The target is holo-[acyl-carrier-protein] synthase from Chloroflexota: MNSITTGIDLVEVDRFQNLNPRIKERFFCRVFTQRELHGHDQSMQHMAGLFAAKEAAAKALGCGIGKISWQELEILNDPNGKPELILHAHAAEAASQSGWSAWSLSISHTRTYALASVTALIELPAS

The starting design is a 63-residue minibinder: SESERIQELVERYIDDRRLSPKDQGHALQFLIRALENGFTAERVQRALDESEEPAALSLHLPQ

Modelled complex:
């Protein structure tokens, strides 16, 4: 059986900008990977886009996010600058068990919102 | 402000329970969504009190 799963998420940039400094630091250290944080663009629009991408991926997986840490849903640019979703550990296991054979990520933002979409092809044995 | 109160509540939840890095991530995700959805501090406190596991906080968010 072949099917498609998708997840989409919209994030308000102001929610990141208006966090107090201690909470913002914790958020960034607990949700984003070191590779995500070491990128050239650490604007709140960019970081909100990464968060929206993680949320979209979690929705597309459709499993309880509780066993998956947010850092297992990593977004890094390919050599051409296109963002790609990289799955690690429990997130990779969940995708494999769900039959994810290929997936794609798109991110867009304005000054005030970030939007991300994750789409995955599911290939499972016919039931 | 209501936002500052909510941030303080979530911060205490993290600190008092000495949450692991993963569980802190779940609490912080809940914080962002609570702020986006205009939760009151009382609603946030109730969700925190009712959630044995930080990952279960998402059950208190609108579908």
């Amino acid at each position: 059986m072949n099917s498609i799963t998708t997840g989409i998420d919209l994030v308000e940039v102001d929610r990141f900008q208006n966090l107090n400094p201690r909470i913002k630091e914790r958020f960034f250290c607990r949700v984003f990977t070191q590779r995500e944080l070491h990128g050239h663009d650490q604007s709140m629009q960019h970081m909100a886009g990464l968060f929206a991408a993680k949320e979209a991926a979690a929705k597309a997986l459709g499993c309880g996010i509780g066993k998956i840490s947010w850092q297992e849903l990593e977004i890094l640019n390919d050599p051409n600058g296109k963002p790609e979703l990289i799955l690690h550990a429990h997130a990779a296991e969940a995708a494999s068990q769900s039959g994810w054979s290929a997936w794609s990520l798109s991110i867009s933002h304005t000054r005030t919102y970030a939007l991300a979409s994750v789409t995955a092809l599911i290939e499972l044995p016919a039931s | 402000s209501e936002s500052e109160r909510i941030q303080e509540l979530v911060e205490r939840y993290i600190d008092d329970r000495r949450l692991s890095p993963k569980d802190q991530g779940h609490a912080l995700q809940f914080l962002i969504r609570a702020l986006e959805n205009g939760f009151t501090a009382e609603r946030v406190q109730r969700a925190l009190d009712e959630s044995e596991e930080p990952a279960a906080l998402s059950l208190h968010l609108p579908q």

The site combines a hydrophobic patch (target Leu19, Ile23, Phe27 and Phe51), a basic stretch (Arg22, Arg26 and Arg30), an acidic pair (Asp9 and Glu55) and a loop leading to Trp70. The binder meets it mainly with its first two helices. All structures and outcomes here are computed rather than measured, each verdict reflecting how a model rates the predicted interface. Each candidate is made from, and compared with, the best design so far, called the parent sequence.

## Candidate 1

With arginine in place of binder Leu35, the predicted hold on the target is far looser than the parent's. The leucine only grazes target Arg15 and Leu19, and the mutant cannot be placed reliably. A positive charge beside that arginine may be unwelcome.

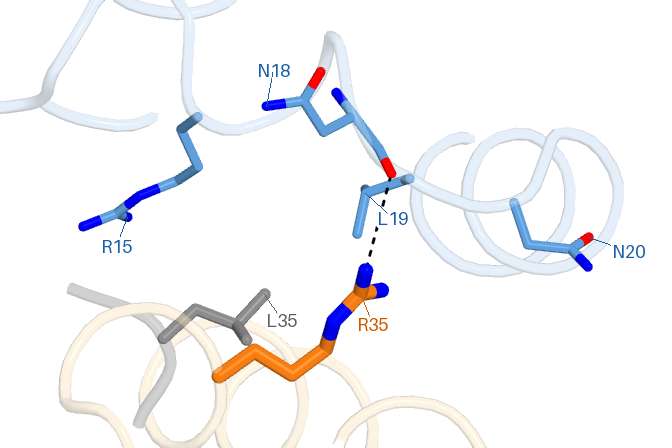
Arginine (orange) in place of binder Leu35 (gray), with target Arg15 and Leu19 (blue). Each close-up shows one of several predicted models, with close polar atoms joined by dashes; a bond that most other predictions lack is treated as absent in the text.

## Candidate 2

The model indicates that arginine in place of Gln7, with glutamine in place of Glu36, greatly weakens the interface. In the parent, Gln7 packs against target Leu19 and hydrogen-bonds to Asn20, while binder Glu36 meets target Glu12 and Arg15. No dependable pose emerges, and neither mutation can be blamed alone.

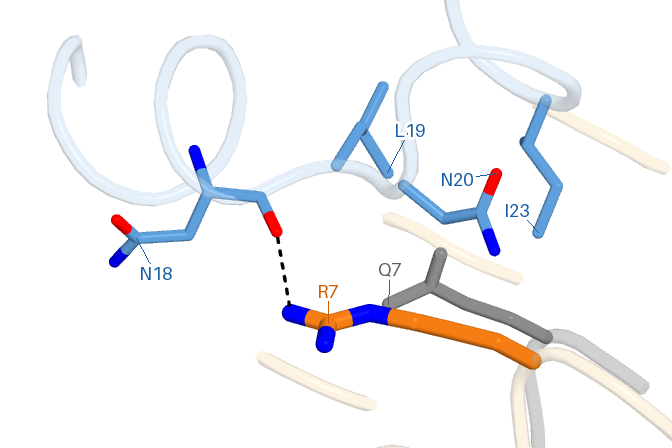
Arginine in place of Gln7, with target Leu19, Asn20 and Ile23.

## Candidate 3

Arginine in place of Glu11 and aspartate in place of Glu36 are expected to make the binder far inferior to the parent. Its placement is uncertain, but charge reversal plausibly turns the salt bridge from Glu11 to target Arg22 into repulsion. The shorter aspartate may also miss the backbone of target Glu12.

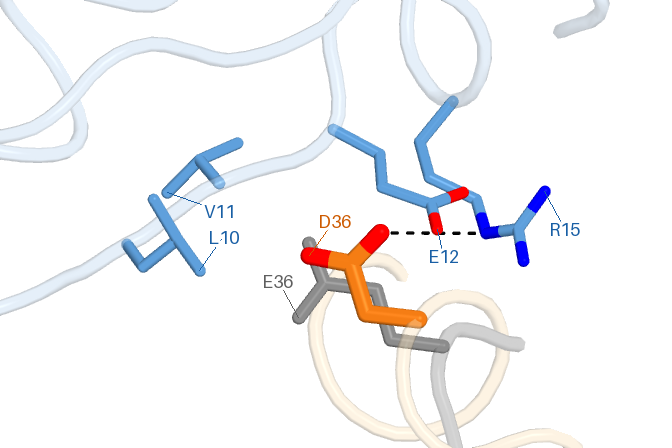
Aspartate in place of Glu36, with target Glu12 and Arg15.

## Candidate 4

The combination of isoleucine in place of Gln7 and valine in place of Arg33 underperforms the parent by a wide predicted margin. Binder Arg33 forms salt bridges with target Asp9 and Glu55 and a hydrogen bond to the Leu10 backbone. Neither hydrocarbon side chain can reproduce its predecessor's polar contacts, which may explain why no clear pose appears.

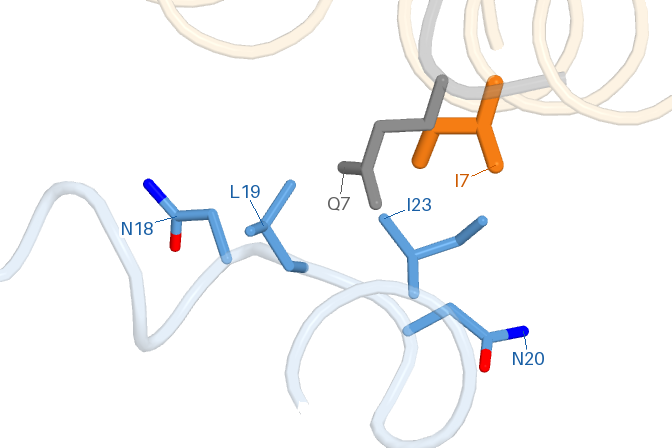
Isoleucine in place of Gln7, with target Leu19 and Asn20.

## Candidate 5

Consider methionine in place of His26, which leaves predicted binding about the same. The histidine hydrogen-bonds to target Trp70 and the Gly66 backbone and rests against Ile65. Methionine simply lies against Ile65 and Gly66, while binder Gln29 loses contact with target Phe51. Nonpolar packing may compensate for the missing bonds, but the mutation is not kept.

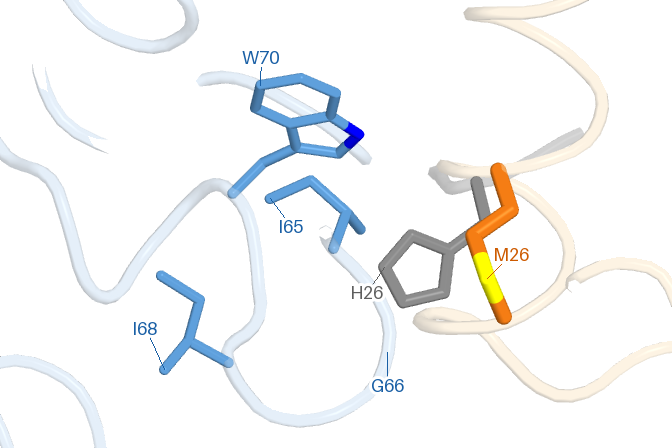
Methionine in place of His26, with target Ile65, Gly66 and Trp70.

## Candidate 6

Incorporating methionine in place of Glu11 and tyrosine in place of Arg33 is predicted to reduce affinity sharply. Two salt-bridging side chains become neutral, and the binder's position becomes uncertain. Lost charge pairing at either site could be responsible.

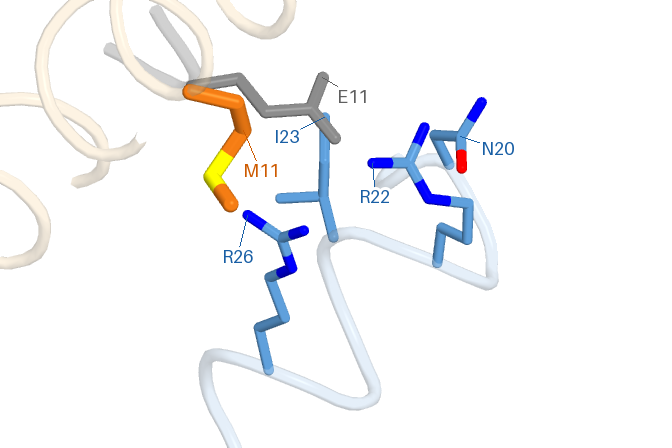
Methionine in place of Glu11, with target Arg22, Ile23 and Arg26.

## Candidate 7

With asparagine in place of Gly25 and leucine in place of Ile32, the modelled hold is neither appreciably firmer nor looser. Where glycine hardly reaches the target, asparagine hydrogen-bonds to its Arg30 and touches Trp70. Leucine adds target Phe51 to the isoleucine's contacts, and binder Glu36 gains a salt bridge to target Arg15. However, binder Gln24 and Lys22 release target Arg30 and Ser69, respectively. Gains and losses seem to cancel, and the parent stays.

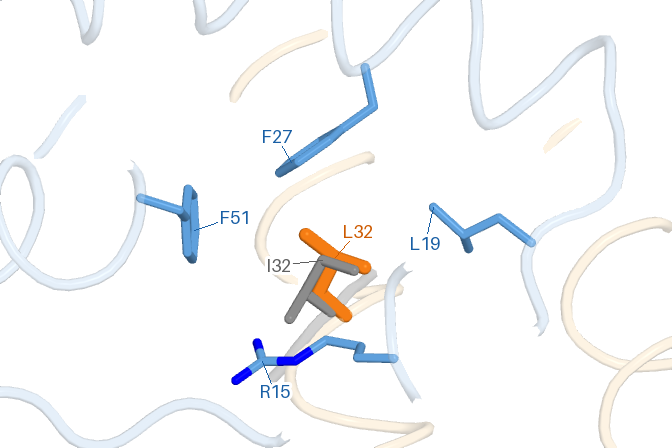
Leucine in place of Ile32, with target Leu19, Phe27 and Phe51.

## Candidate 8

According to the model, tyrosines in place of both Gln7 and Glu36 severely weaken the interface. The original residues each hydrogen-bond to target backbone. Bulky rings may fit poorly so close to the main chain, though there is no trustworthy pose to confirm it.

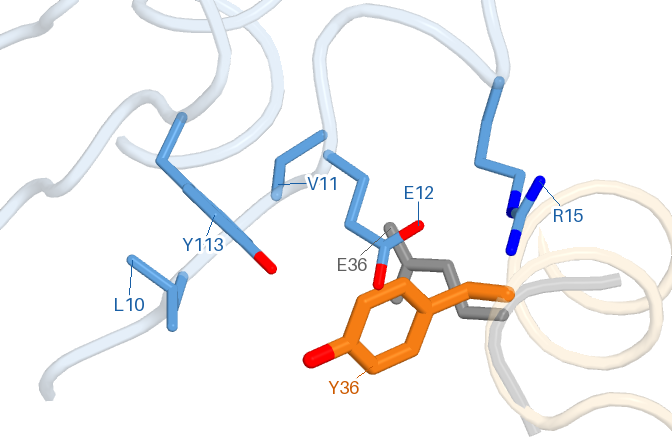
Tyrosine in place of Glu36, overlaid on the parent's pose, with target Glu12, Arg15 and Tyr113.

## Candidate 9

Leucine in place of Glu11 and alanine in place of Arg33 give a binder computed to be much poorer than the parent. Leucine might preserve packing against target Ile23, but neither replacement can form a salt bridge. The binding arrangement is unresolved.

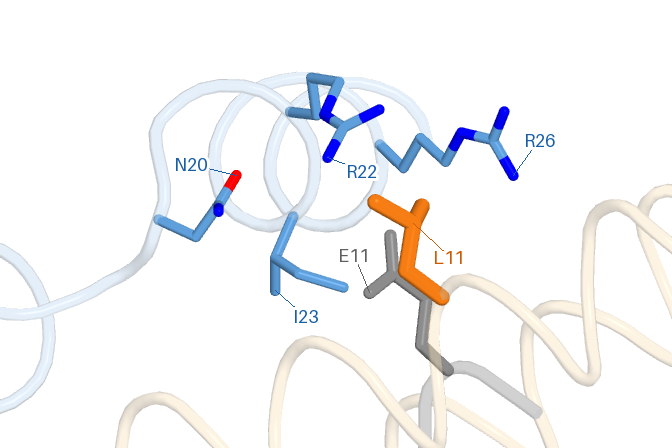
Leucine in place of Glu11, with target Arg22 and Ile23.

## Candidate 10

Valine in place of Asp15, paired with phenylalanine in place of Leu35, falls far behind the parent in the prediction and yields no settled pose. Valine gives up the aspartate's salt bridges to target Arg22 and Arg26, while phenylalanine adds bulk at a marginal contact. Either could matter.

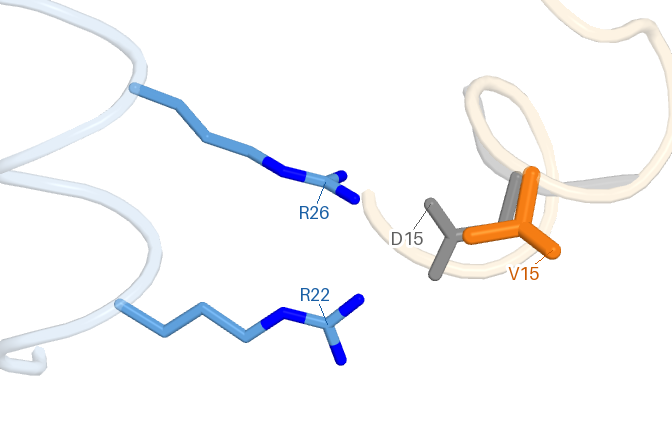
Valine in place of Asp15, overlaid on the parent's pose, with target Arg22 and Arg26.

## Candidate 11

Take tryptophan in place of Glu11 and valine in place of Arg33, which together make predicted binding much worse. The model cannot seat this candidate convincingly. A large aromatic surface apparently does not make up for the two missing charges.

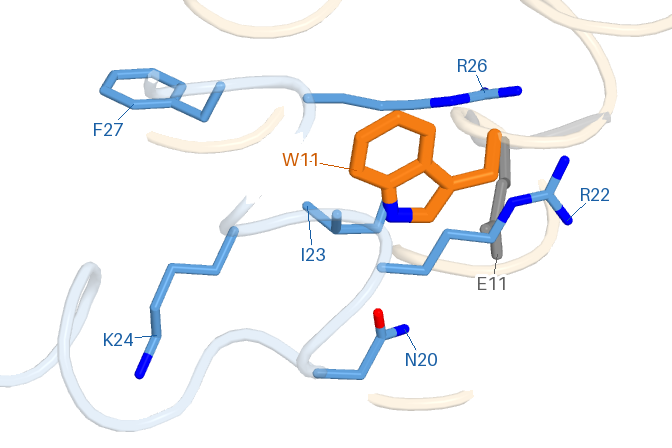
Tryptophan in place of Glu11, overlaid on the parent's pose, with target Arg22, Ile23 and Arg26.

## Candidate 12

Introducing valine in place of Glu11 and asparagine in place of Arg33 is expected to lower affinity greatly. The pose is again uncertain. Asparagine can donate hydrogen bonds, but it is probably too short, and lacks the charge, to engage target Asp9 and Glu55 as arginine does.

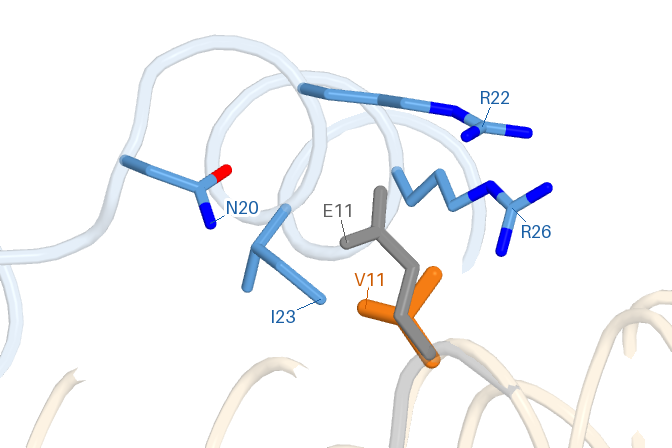
Valine in place of Glu11, overlaid on the parent's pose, with target Arg22 and Ile23.

## Candidate 13

With lysine in place of Leu31 and glutamate in place of Ala55, the computed grip is far looser. In the parent, Leu31 sits against target Ile23, and Ala55, on the binder's fourth helix, against target Gly66. Burying charge at such contacts is generally costly, a plausible explanation in the absence of a reliable structure.

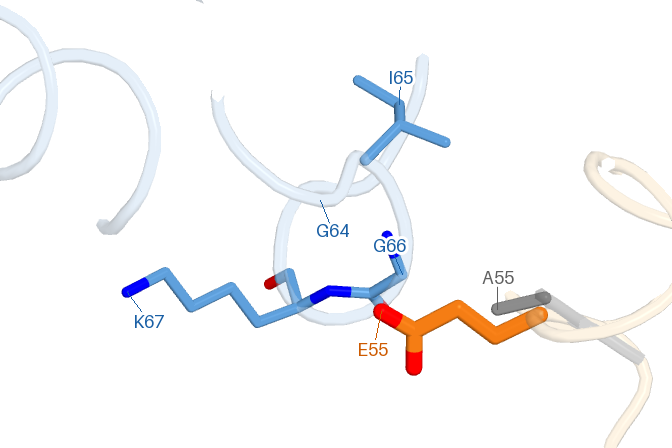
Glutamate in place of Ala55, overlaid on the parent's pose, with target Ile65, Gly66 and Lys67.

## Candidate 14

The model finds that aspartate in place of Glu11 and methionine in place of Arg33 greatly weaken the interface. Here a pose is available: aspartate keeps the salt bridge to target Arg22 and adds one to Arg26, whereas methionine makes no lasting contact. This points to the loss of binder Arg33, without isolating it. Other contacts also shift, with binder Ile14 and Pro21 engaging the target as Lys22 and Gln24 let go. The starting design remains the parent sequence.

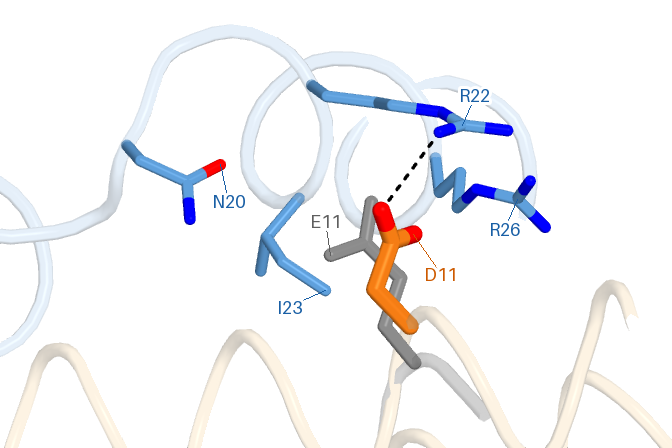
Aspartate in place of Glu11, with target Arg22 and Arg26.

## Candidate 15

Arginine in place of Gln29 is predicted to make the binder superior to the parent. It preserves packing against target Phe51 and Trp70 and turns a hydrogen bond with Glu55 into a salt bridge. A long side chain with a positive tip seems well suited to an acid among aromatic rings. Elsewhere, binder Lys22 and His26 gain contacts with the target loop, and binder Glu11 gains a bridge to target Arg26 as binder Asp15 loses its bridge to target Arg22. The mutation is carried forward.

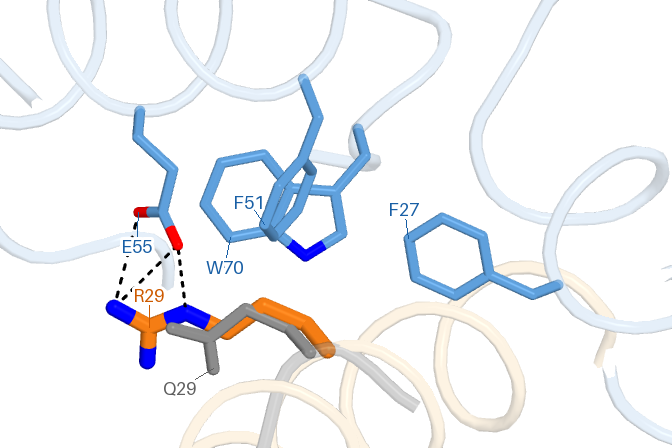
Arginine in place of Gln29, with target Phe51, Glu55 and Trp70.

## Candidate 16

The pairing of tryptophan in place of Pro21 and glutamate in place of Lys22 underperforms the new parent in the model. Tryptophan extends the proline's contact with target Arg30 to Cys29. Glutamate, however, only brushes target Gly66, whereas lysine lies along Lys67, Ile68 and Ser69. Binder His26 also loses its hydrogen bonds, so loosening at the loop may outweigh the gains. Neither mutation is kept.

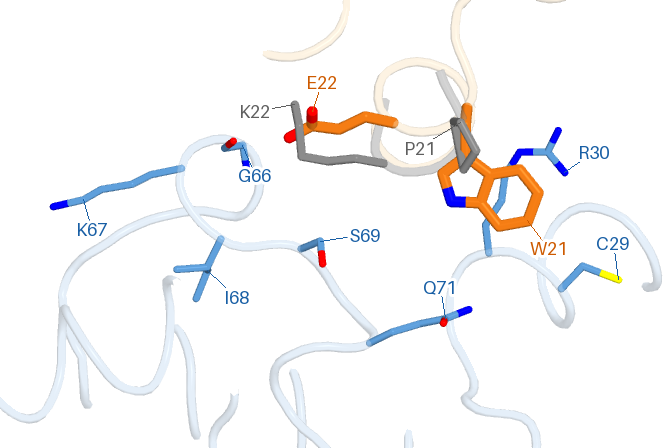
Tryptophan in place of Pro21 and glutamate in place of Lys22, with target Cys29, Arg30 and Gly66 through Ser69.

## Candidate 17

Consider glutamate in place of Gln24 and glutamine in place of Glu36, which together improve predicted binding. Position 24 exchanges a hydrogen bond to target Arg30 for salt bridges to Arg26 and Arg30. Position 36, which in this parent only leans on target Arg15, now hydrogen-bonds to the backbone of Leu10 and Glu12, perhaps because an amide can both donate and accept. Binder Gln7 loses a hydrogen bond to target Asn20. Either mutation may supply the benefit, and both join the parent sequence.

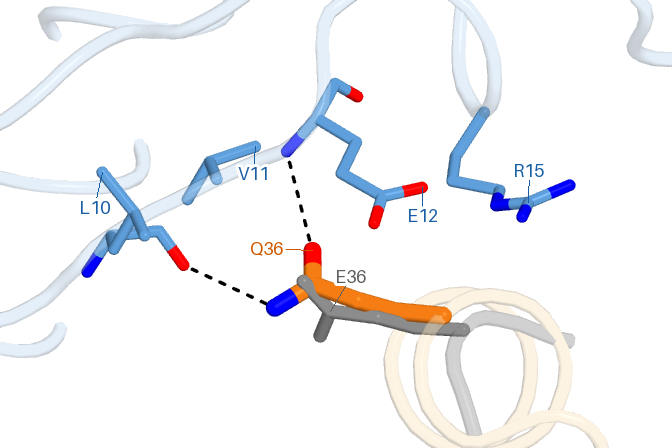
Glutamine in place of Glu36, with target Leu10, Glu12 and Arg15.

## Candidate 18

Incorporating valine in place of Ile32 and lysine in place of Arg33 raises predicted affinity. Valine keeps contact with target Phe16 and Phe27 and trades Arg15 and Leu19 for Phe51. Lysine retains the salt bridge to target Asp9 and packs against Phe51 and Glu55, giving up the Glu55 bridge and the Leu10 hydrogen bond. It also avoids the arginine's close approach to target Lys59, possibly easing repulsion. Both mutations are kept, their separate contributions unknown.

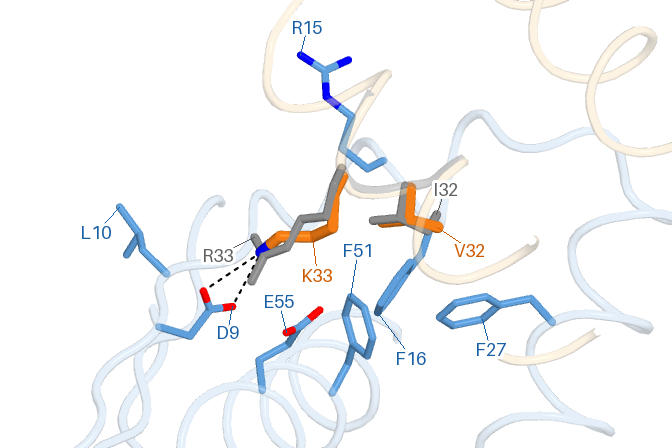
Valine in place of Ile32 and lysine in place of Arg33, with target Asp9, Phe16, Phe27, Phe51 and Glu55.

## What the target asks of a binder

Candidate 18 is the best design overall, with predicted binding far better than at the start: SESERIQELVERYIDDRRLSPKDEGHALRFLVKALQNGFTAERVQRALDESEEPAALSLHLPQ

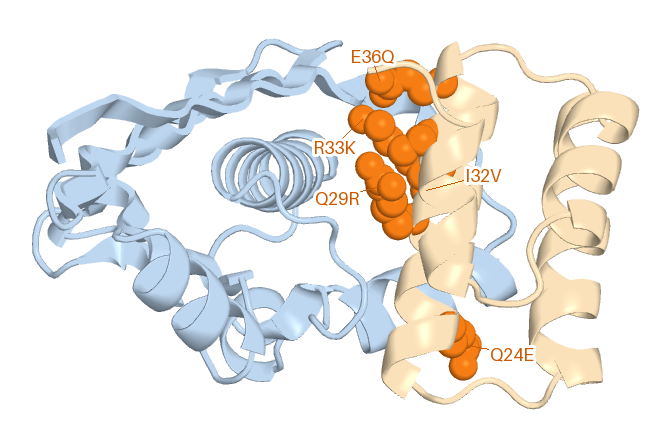
The final complex, with the target pale blue, the binder pale orange and side chains that differ from the start as orange spheres.

The predictions favor a second helix that matches the target's charges around a hydrophobic center. In the confidently modelled final interface, binder Leu28 and Val32 cover target Phe27 and its neighbors, while the long, positive Arg29 and Lys33 pair with target Glu55 and Asp9. Acids at binder positions 11, 15 and 24 face the target's Arg22, Arg26 and Arg30. Binder glutamines 7 and 36 hydrogen-bond to target backbone, and binder Lys22 and His26 hold the loop, with methionine tolerated at 26 in the starting design.

The predictions disfavor arginine at binder position 35 and every candidate lacking a positive charge at 33. They also argue against removing the acids at 11 or 15, replacing Gln7, reversing the charge at 22, or adding charge at 31 and 55. Apart from arginine at 35, these warnings rest on paired mutations and are less certain for any single position.